The target is subunit 5 of the actin-related protein 2/3 complex from a basidiomycete fungus, part of the machinery that nucleates branched actin filaments. The site is a mostly helical surface that mixes hydrophobic side chains with several glutamates and a glycine-rich stretch.

Target sequence: MDNFRKIDIDQYDEDVISNEELVEPYPKSPEQALSDAKAKPTEVRTLIGRGDIAGALALILTDYPYGPNVVEAKTVTLQSLLEIVNSTKSSDISAAVKAISLDQRDALMKYLYKGLELGGEGEGINCAVLLGWHERLTEVAGTGCIVRAMSDRRTV

The starting design is a 67-residue minibinder with two helices: GFSREERKRYRKWLRRLRRIIRRAVRRALRELREQGKGPDSPEYKSIERFARRWDREYREIDRILRQ

Co-folded model of the target and the binder:
Amino acid sequence: MDNFRKIDIDQYDEDVISNEELVEPYPKSPEQALSDAKAKPTEVRTLIGRGDIAGALALILTDYPYGPNVVEAKTVTLQSLLEIVNSTKSSDISAAVKAISLDQRDALMKYLYKGLELGGEGEGINCAVLLGWHERLTEVAGTGCIVRAMSDRRTV
Amino acid sequence: GFSREERKRYRKWLRRLRRIIRRAVRRALRELREQGKGPDSPEYKSIERFARRWDREYREIDRILRQ
Repeated sequence: MDNFRKIDIDQYDEDVISNEELVEPYPKSPEQALSDAKAKPTEVRTLIGRGDIAGALALILTDYPYGPNVVEAKTVTLQSLLEIVNSTKSSDISAAVKAISLDQRDALMKYLYKGLELGGEGEGINCAVLLGWHERLTEVAGTGCIVRAMSDRRTV
Repeated sequence: GFSREERKRYRKWLRRLRRIIRRAVRRALRELREQGKGPDSPEYKSIERFARRWDREYREIDRILRQ
């Protein structure tokens, strides 16, 4: 009877192989990621003011910071995302979602779940607005978008 | 079909997503009530319809993954 088999099995079993262990690192330094994220809010506000919601989303959802080492950049980016969704009339949501790319829809779904999680924990986030966005995004992109967003190694 | 490992991973994610959605729905409904928008309001009914739709879709996917 080999006592060391239990150790090997535990190393290669389901607890070792998880999405959290396979997260993708961001290719820029934390300083560069934060600088890039901080450069966007003024342009986001301009695009919102012009009614260009899809443009604002595309700006934030292109080259967004991800992974465990760029927390400040991710926080700034989430704040910009929330400003866009909170500034959008309910009747405009579907058009905005249809106008962004498939990759941007999947990234948006990741941010919606992040915001819903924080809002459910009492972070001062308007969950009703985010649920409305979730519903419209799911209608446009299908439930496959949810699966891709949650299995994506690029964590927001 | 899905491998056994893939099924466990998808079911774990679906349970997490279900918890996220249910907590967010509870908070949204509470906040609507605090604004004077009770169960007869269109905003409240819209959130309830969303929750029922999501619960049905969740159960169907979960049933398939348990096979």

The binder's first helix makes most of the initial contacts, reaching target residues that include Tyr113, Leu116, Cys127 and Met150, while the second lies near the target's Leu131, Glu135 and Ile146. Each candidate is made from the running best and compared with it. All structures and outcomes here are predictions from a model, and none has been checked by experiment.

The first candidate, Ala28Ile in the binder's first helix, is predicted to diminish binding greatly. Alanine sits against the target's Cys127 and Ala128, whereas isoleucine meets Ala128 and Leu131 and the binder shifts. The second helix gains contacts, but the first loses some with the target's Tyr113, Val147 and Ser151. The branched side chain probably needs more room than this spot offers.

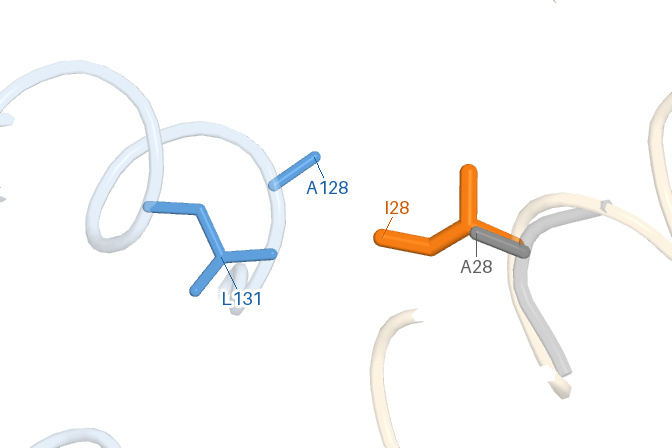
Ala28Ile beside target Ala128 and Leu131, with the old side chain gray, the new one orange and target residues blue. Throughout, dashed lines are the polar contacts of just the one model drawn; the text follows the consensus of the predictions, so the two can differ.

One helical turn earlier, Ala24Ile makes the design far less likely to bind, by the model. The binder's alanine rests on the target's Leu116 and Cys127, and with isoleucine the model finds no reliable placement for the binder. An interface alanine can look like room to grow, but it may instead mark where two helices approach most closely.

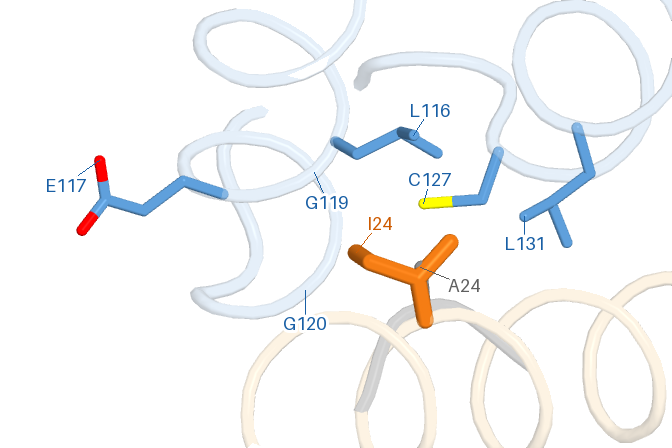
Ala24Ile laid onto the earlier pose, among target Leu116, Glu117, Gly119, Gly120, Cys127 and Leu131.

With Arg9Thr, Tyr10Ile and Trp13Asn together, computed binding goes down. Binder position 9 only grazes the target in either form, and Ile10 keeps the contact with target Val147 while adding Ser151. Asn13 trades tryptophan's contacts with the target's Asn19 and Ser151 for contact with Met150 and a hydrogen bond to its backbone. Other contacts come and go, and no single change can be blamed.

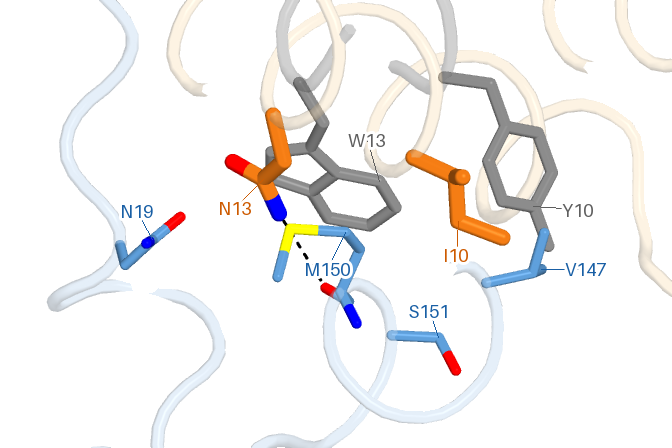
Trp13Asn and Tyr10Ile with target Asn19, Val147, Met150 and Ser151.

Arg53Lys, in the second helix, is predicted to boost binding. The binder's arginine forms a salt bridge, a pairing of opposite charges, with the target's Glu135, and lysine pairs with Glu139 instead. Since the charge is the same, the shorter reach and compact tip of lysine may suit this acidic patch better, despite some contacts lost along the first helix. This candidate becomes the running best.

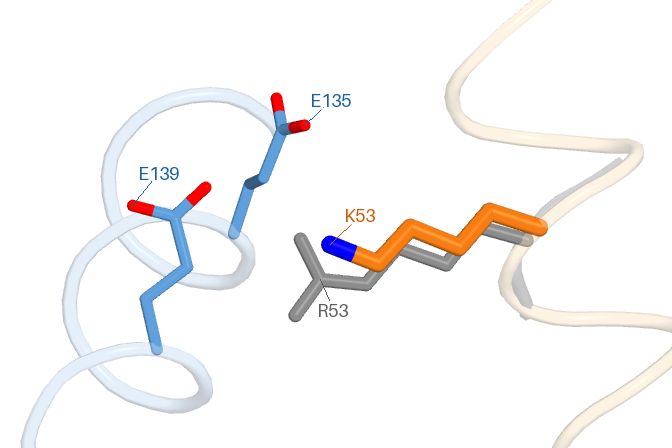
Arg53Lys with target Glu135 and Glu139.

Combining Arg16Lys, Arg27Glu and Ala51Asn sharply reduces predicted binding. The binder's Lys16 preserves a salt bridge to target Glu117, and position 51 has no lasting target contact before or after. Glu27 largely gives up arginine's contact with target Cys127, the binder moves, and its Val25 leaves target Leu131. A new negative charge near an acidic surface could be costly, as could asparagine's poor fit to a helix, but the effects cannot be separated.

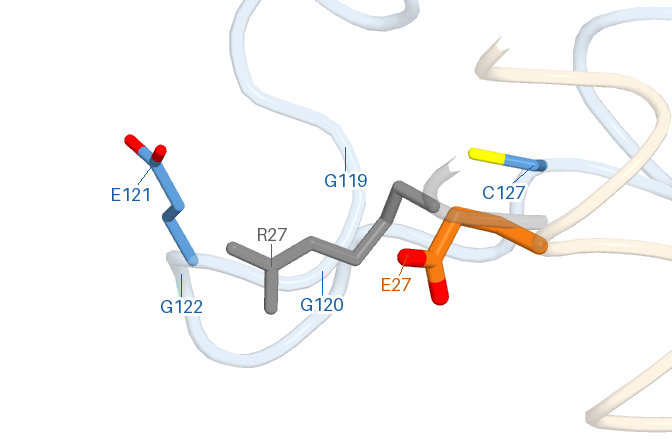
Arg27Glu near target Gly119, Gly120, Glu121, Gly122 and Cys127.

The Ala28Ser candidate is predicted to bind much more weakly. Serine keeps alanine's contact with the target's Ala128 and adds a hydrogen bond to its backbone, but loses Cys127. Burying a hydroxyl means stripping away its water, a cost the new bond may not repay. Together with the isoleucine result, this suggests that binder position 28 needs to be both small and nonpolar.

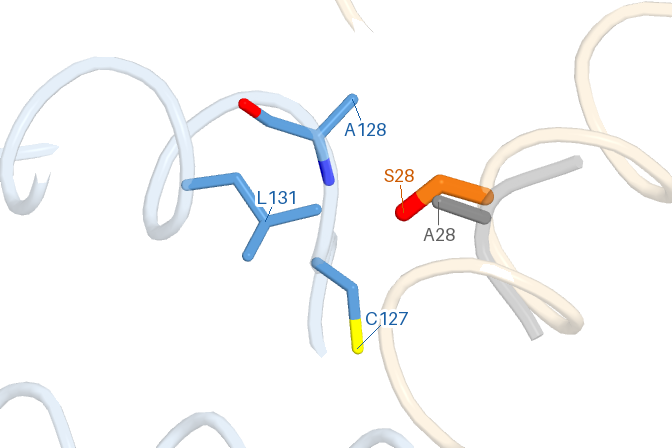
Ala28Ser against target Cys127, Ala128 and Leu131.

Phe50Ala, in the second helix, improves predicted binding. Phenylalanine lies across the target's Leu131, His134 and Glu135, while alanine touches only Glu135. The binder settles differently, however, bringing its Glu57 onto target Thr138 and its Ile61 onto target Ile146. The ring may have been propping the helix away from the surface, so a residue with many contacts is not necessarily helping. Ala50 joins Lys53 in the running best.

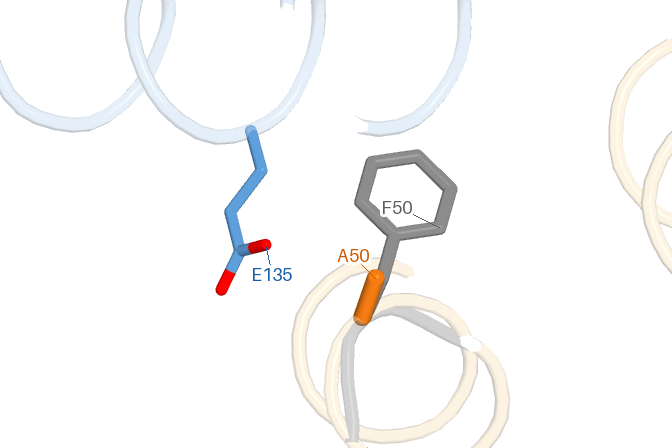
Phe50Ala next to target Glu135.

Ser3Gly, Ile47Leu and Glu60Trp come as a group, and computed binding falls steeply. The binder's Ile47 nestles against target Ala128 and Leu131, whereas leucine only brushes Leu131. Neither Gly3, in a loop, nor Trp60 holds a contact with the target. The binder also shifts, losing interactions that include a hydrogen bond from its Trp54 to target Tyr113. Poorer fit at position 47 is a plausible cause, though it is not isolated.

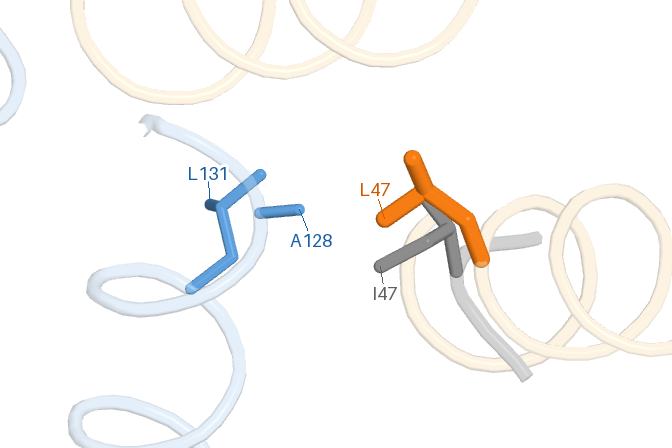
Ile47Leu with target Ala128 and Leu131.

With Lys53His, predicted binding is reduced. In the current running best, the binder's lysine bridges to both Glu135 and Glu139 of the target, despite the nearby positive charge of Arg136. Histidine touches target Thr138 and makes neither salt bridge. Being shorter and mostly uncharged at neutral pH, it is probably a poorer partner for the glutamates.

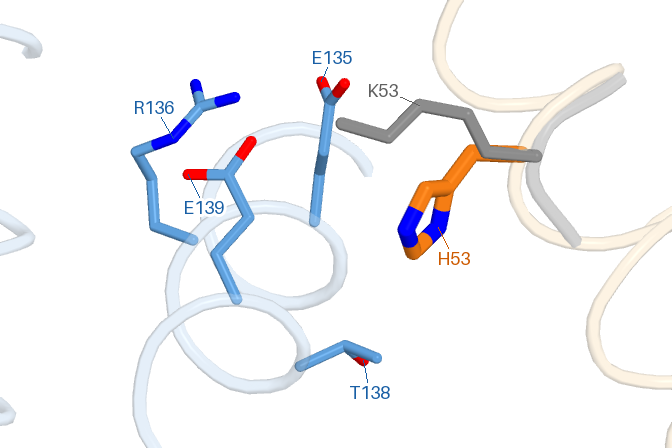
Lys53His among target Glu135, Arg136, Thr138 and Glu139.

Glu6Gln, early in the first helix, leaves predicted binding essentially unchanged. Neither side chain engages the target steadily, which fits the indifference to charge. New contacts from binder Lys12 to target Asp15 and from binder Arg23 to target Gly120 bring no evident benefit, and the change is not kept.

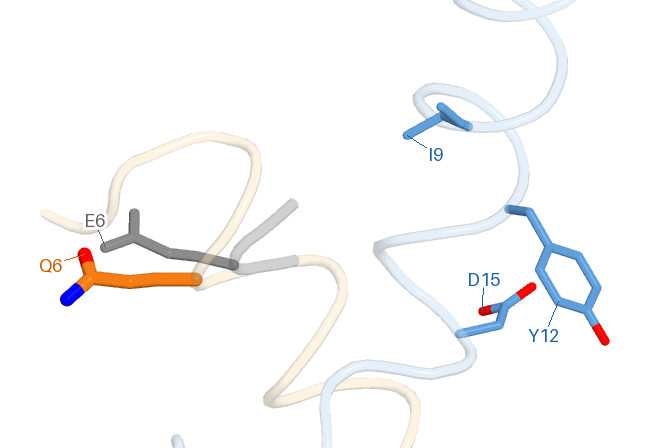
Glu6Gln with target Ile9, Tyr12 and Asp15.

The candidate carrying Trp13Leu, Arg16Lys and Ile21Val is more likely to bind, by the model. Leu13 retains tryptophan's contacts with the target's Met150 and Ser151 but not Leu22. Lys16 loses the salt bridge to target Glu117, and Val21 stays on target Tyr113. Meanwhile the binder's Arg9 gains a hydrogen bond to the backbone of target Ser151. Smaller side chains may let the helix seat better, but the credit belongs to the group, and all three enter the running best.

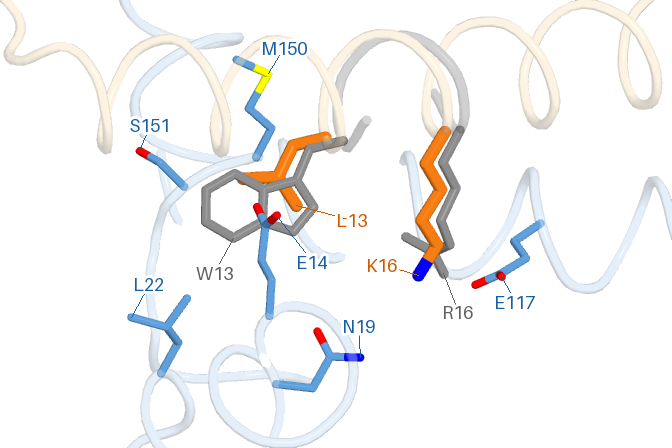
Trp13Leu and Arg16Lys with target Glu14, Asn19, Leu22, Glu117, Met150 and Ser151.

Arg9His, Arg23Leu and Ala24Leu together are predicted to diminish binding severely. Beforehand, the binder's Arg9 bonds to target Ser151, its Arg23 lies on target Gly120, and its Ala24 meets target Leu116 and Cys127. Afterward, no dependable pose emerges. Crowding at position 24 would agree with the Ala24Ile result, although the other changes may contribute.

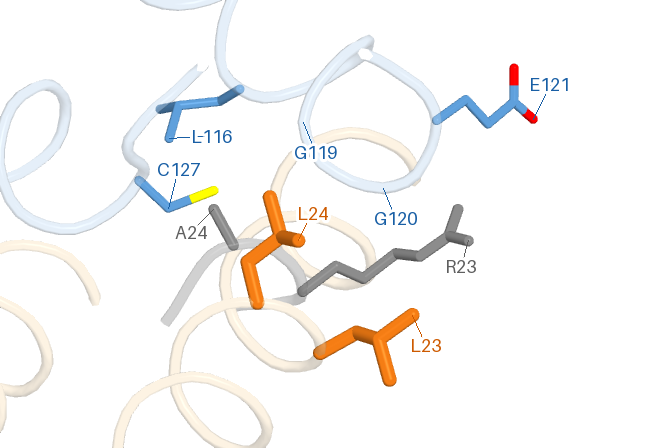
Ala24Leu and Arg23Leu with target Leu116, Gly119, Gly120, Glu121 and Cys127.

For Tyr10Leu, computed binding holds about level. Leucine keeps tyrosine's contacts with the target's Met150 and Ser151 and gives up Val147, so the aromatic ring seems dispensable. Elsewhere, binder Glu57 gains a hydrogen bond to target Thr143, while binder Lys8 loses its salt bridge to target Glu14. The running best keeps tyrosine.

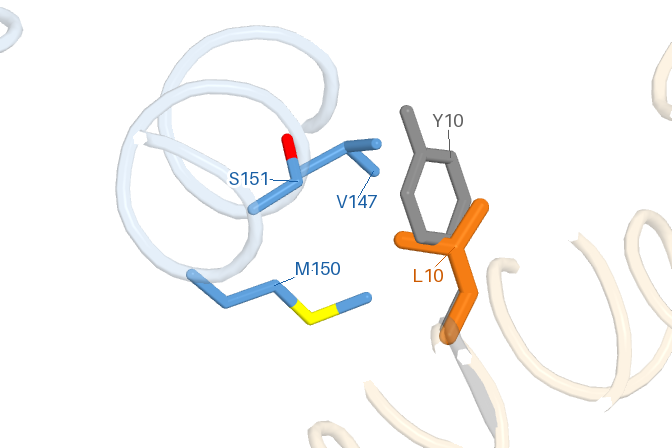
Tyr10Leu beside target Val147, Met150 and Ser151.

When Tyr10Leu is joined by Lys12Val and Lys16Arg, predicted binding is again about the same. Leu10 now touches only the target's Met150, and binder positions 12 and 16 skim the surface before and after. Restoring arginine does not restore its salt bridge to target Glu117, a reminder that a contact depends on the surrounding design. None of these changes is carried forward.

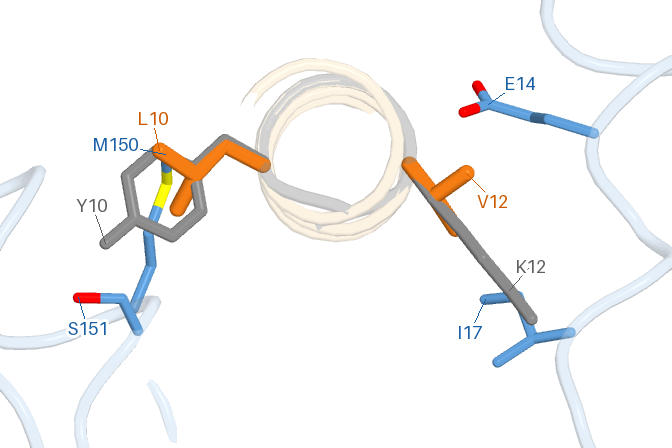
Tyr10Leu and Lys12Val with target Glu14, Ile17, Met150 and Ser151.

Lys12Leu makes the design neither more nor less likely to bind, by the model. The binder's lysine has only a glancing contact with target Asn19, and leucine has no persistent partner. A hydrophobic side chain presumably gains little without a surface to bury itself against, and the running best stands.

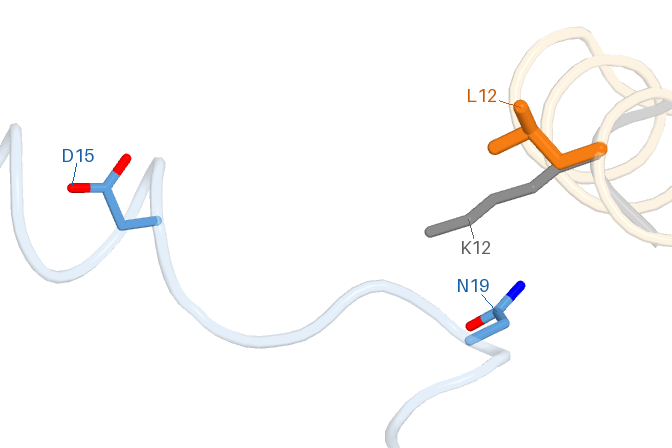
Lys12Leu near target Asp15 and Asn19.

The charge reversal Lys8Glu has no appreciable effect on computed binding. The binder's lysine lies against target Glu14 and forms a salt bridge with it, while glutamate makes no stable contact. Salt bridges at the rim of an interface compete with water and often contribute little, which may be the case here. Lys8 is retained.

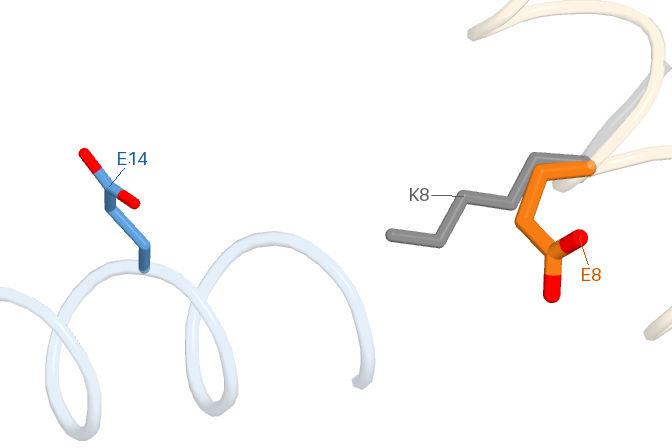
Lys8Glu with target Glu14.

The Leu17Ile candidate is predicted to bind about as tightly as the running best and is not adopted. Both isomers contact the target's Tyr113 and Met150. This hydrophobic patch apparently tolerates different branching when size and nonpolar character are preserved.

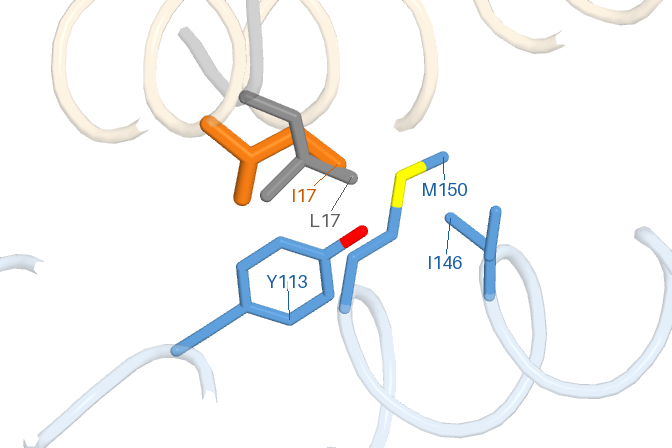
Leu17Ile among target Tyr113, Ile146 and Met150.

With Leu13Asn, predicted binding is practically unchanged. Leucine contacts the target's Met150 and Ser151, whereas asparagine stays on Met150 and hydrogen-bonds to its backbone. That bond may offset the lost nonpolar surface and the contacts lost by the binder's Lys8 and Tyr10. Leucine remains in the running best.

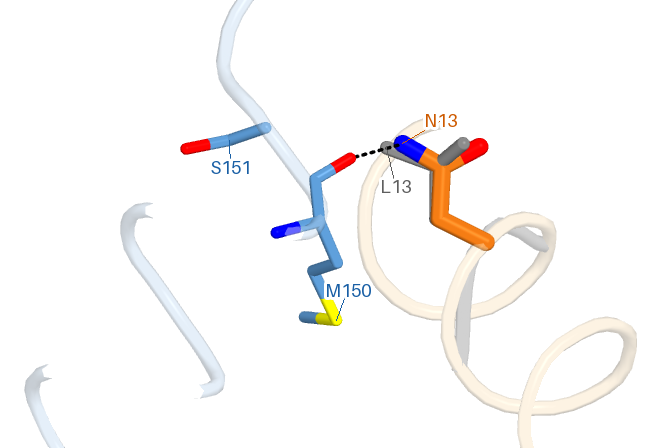
Leu13Asn beside target Met150 and Ser151.

Arg27Leu leaves computed binding roughly where it was and is not kept. Arginine donates a hydrogen bond to the backbone of target Gly119. Leucine simply rests on that glycine, and the binder's Arg23 takes over the bond, which may compensate. Positive charge thus seems unnecessary at binder position 27, so its removal alone is unlikely to explain the earlier candidate containing Arg27Glu.

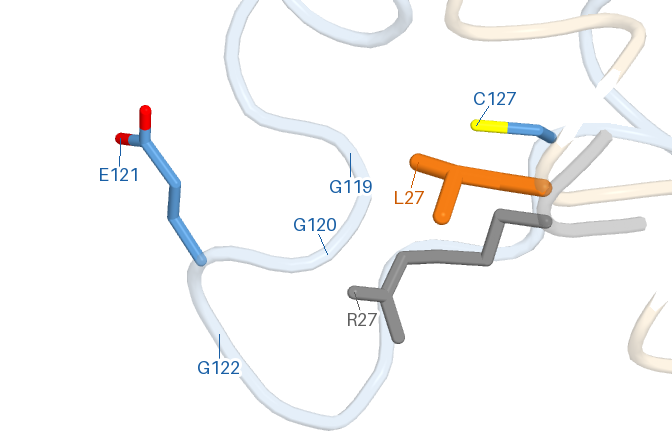
Arg27Leu with target Gly119, Gly120, Glu121, Gly122 and Cys127.

The overall best design carries Trp13Leu, Arg16Lys, Ile21Val, Phe50Ala and Arg53Lys, and is predicted to bind far more tightly than the starting design, with a confidently modelled interface.

Final sequence: GFSREERKRYRKLLRKLRRIVRRAVRRALRELREQGKGPDSPEYKSIERAARKWDREYREIDRILRQ

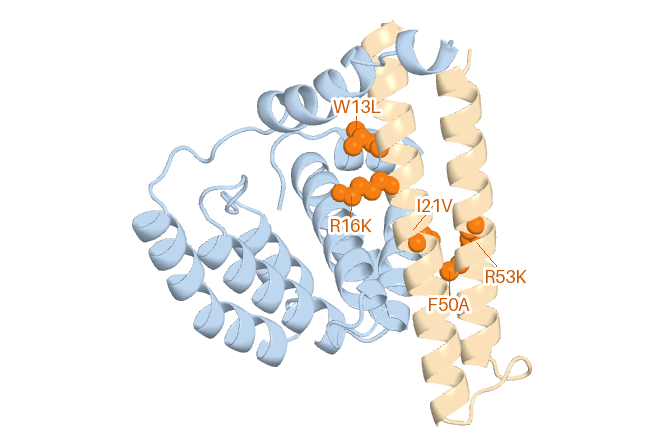
The whole final complex, with the target pale blue, the binder pale orange and side chains that differ from the start as orange spheres.

Against this target, the predictions favor two closely seated helices with a largely nonpolar contact face. On the first, the binder's Leu17, Ile20, Val21 and Val25 cover the target's Tyr113, Leu116, Leu131 and Met150, with Tyr10, Leu13 and Leu14 also gathered around that methionine. The clearest preference is for alanine at binder positions 24 and 28, opposite target Cys127. Bulk is to be avoided at both, and even a small polar side chain is disfavored at 28.

On the second helix, the predictions favor alanine over phenylalanine at position 50, and lysine over arginine or histidine at 53, facing the target's Glu135 and Glu139. The binder's Ile47 seems worth keeping, though the evidence comes from a grouped change. Its Trp54, Glu57 and Ile61 extend the interface across the target's Tyr113, His134, Thr138, Thr143 and Ile146. Binder positions 6, 8, 10, 12, 13, 17 and 27 each accept at least one substitution with little predicted effect. Overall, the model appears to reward close fit more than added bulk or an extra polar contact at the rim.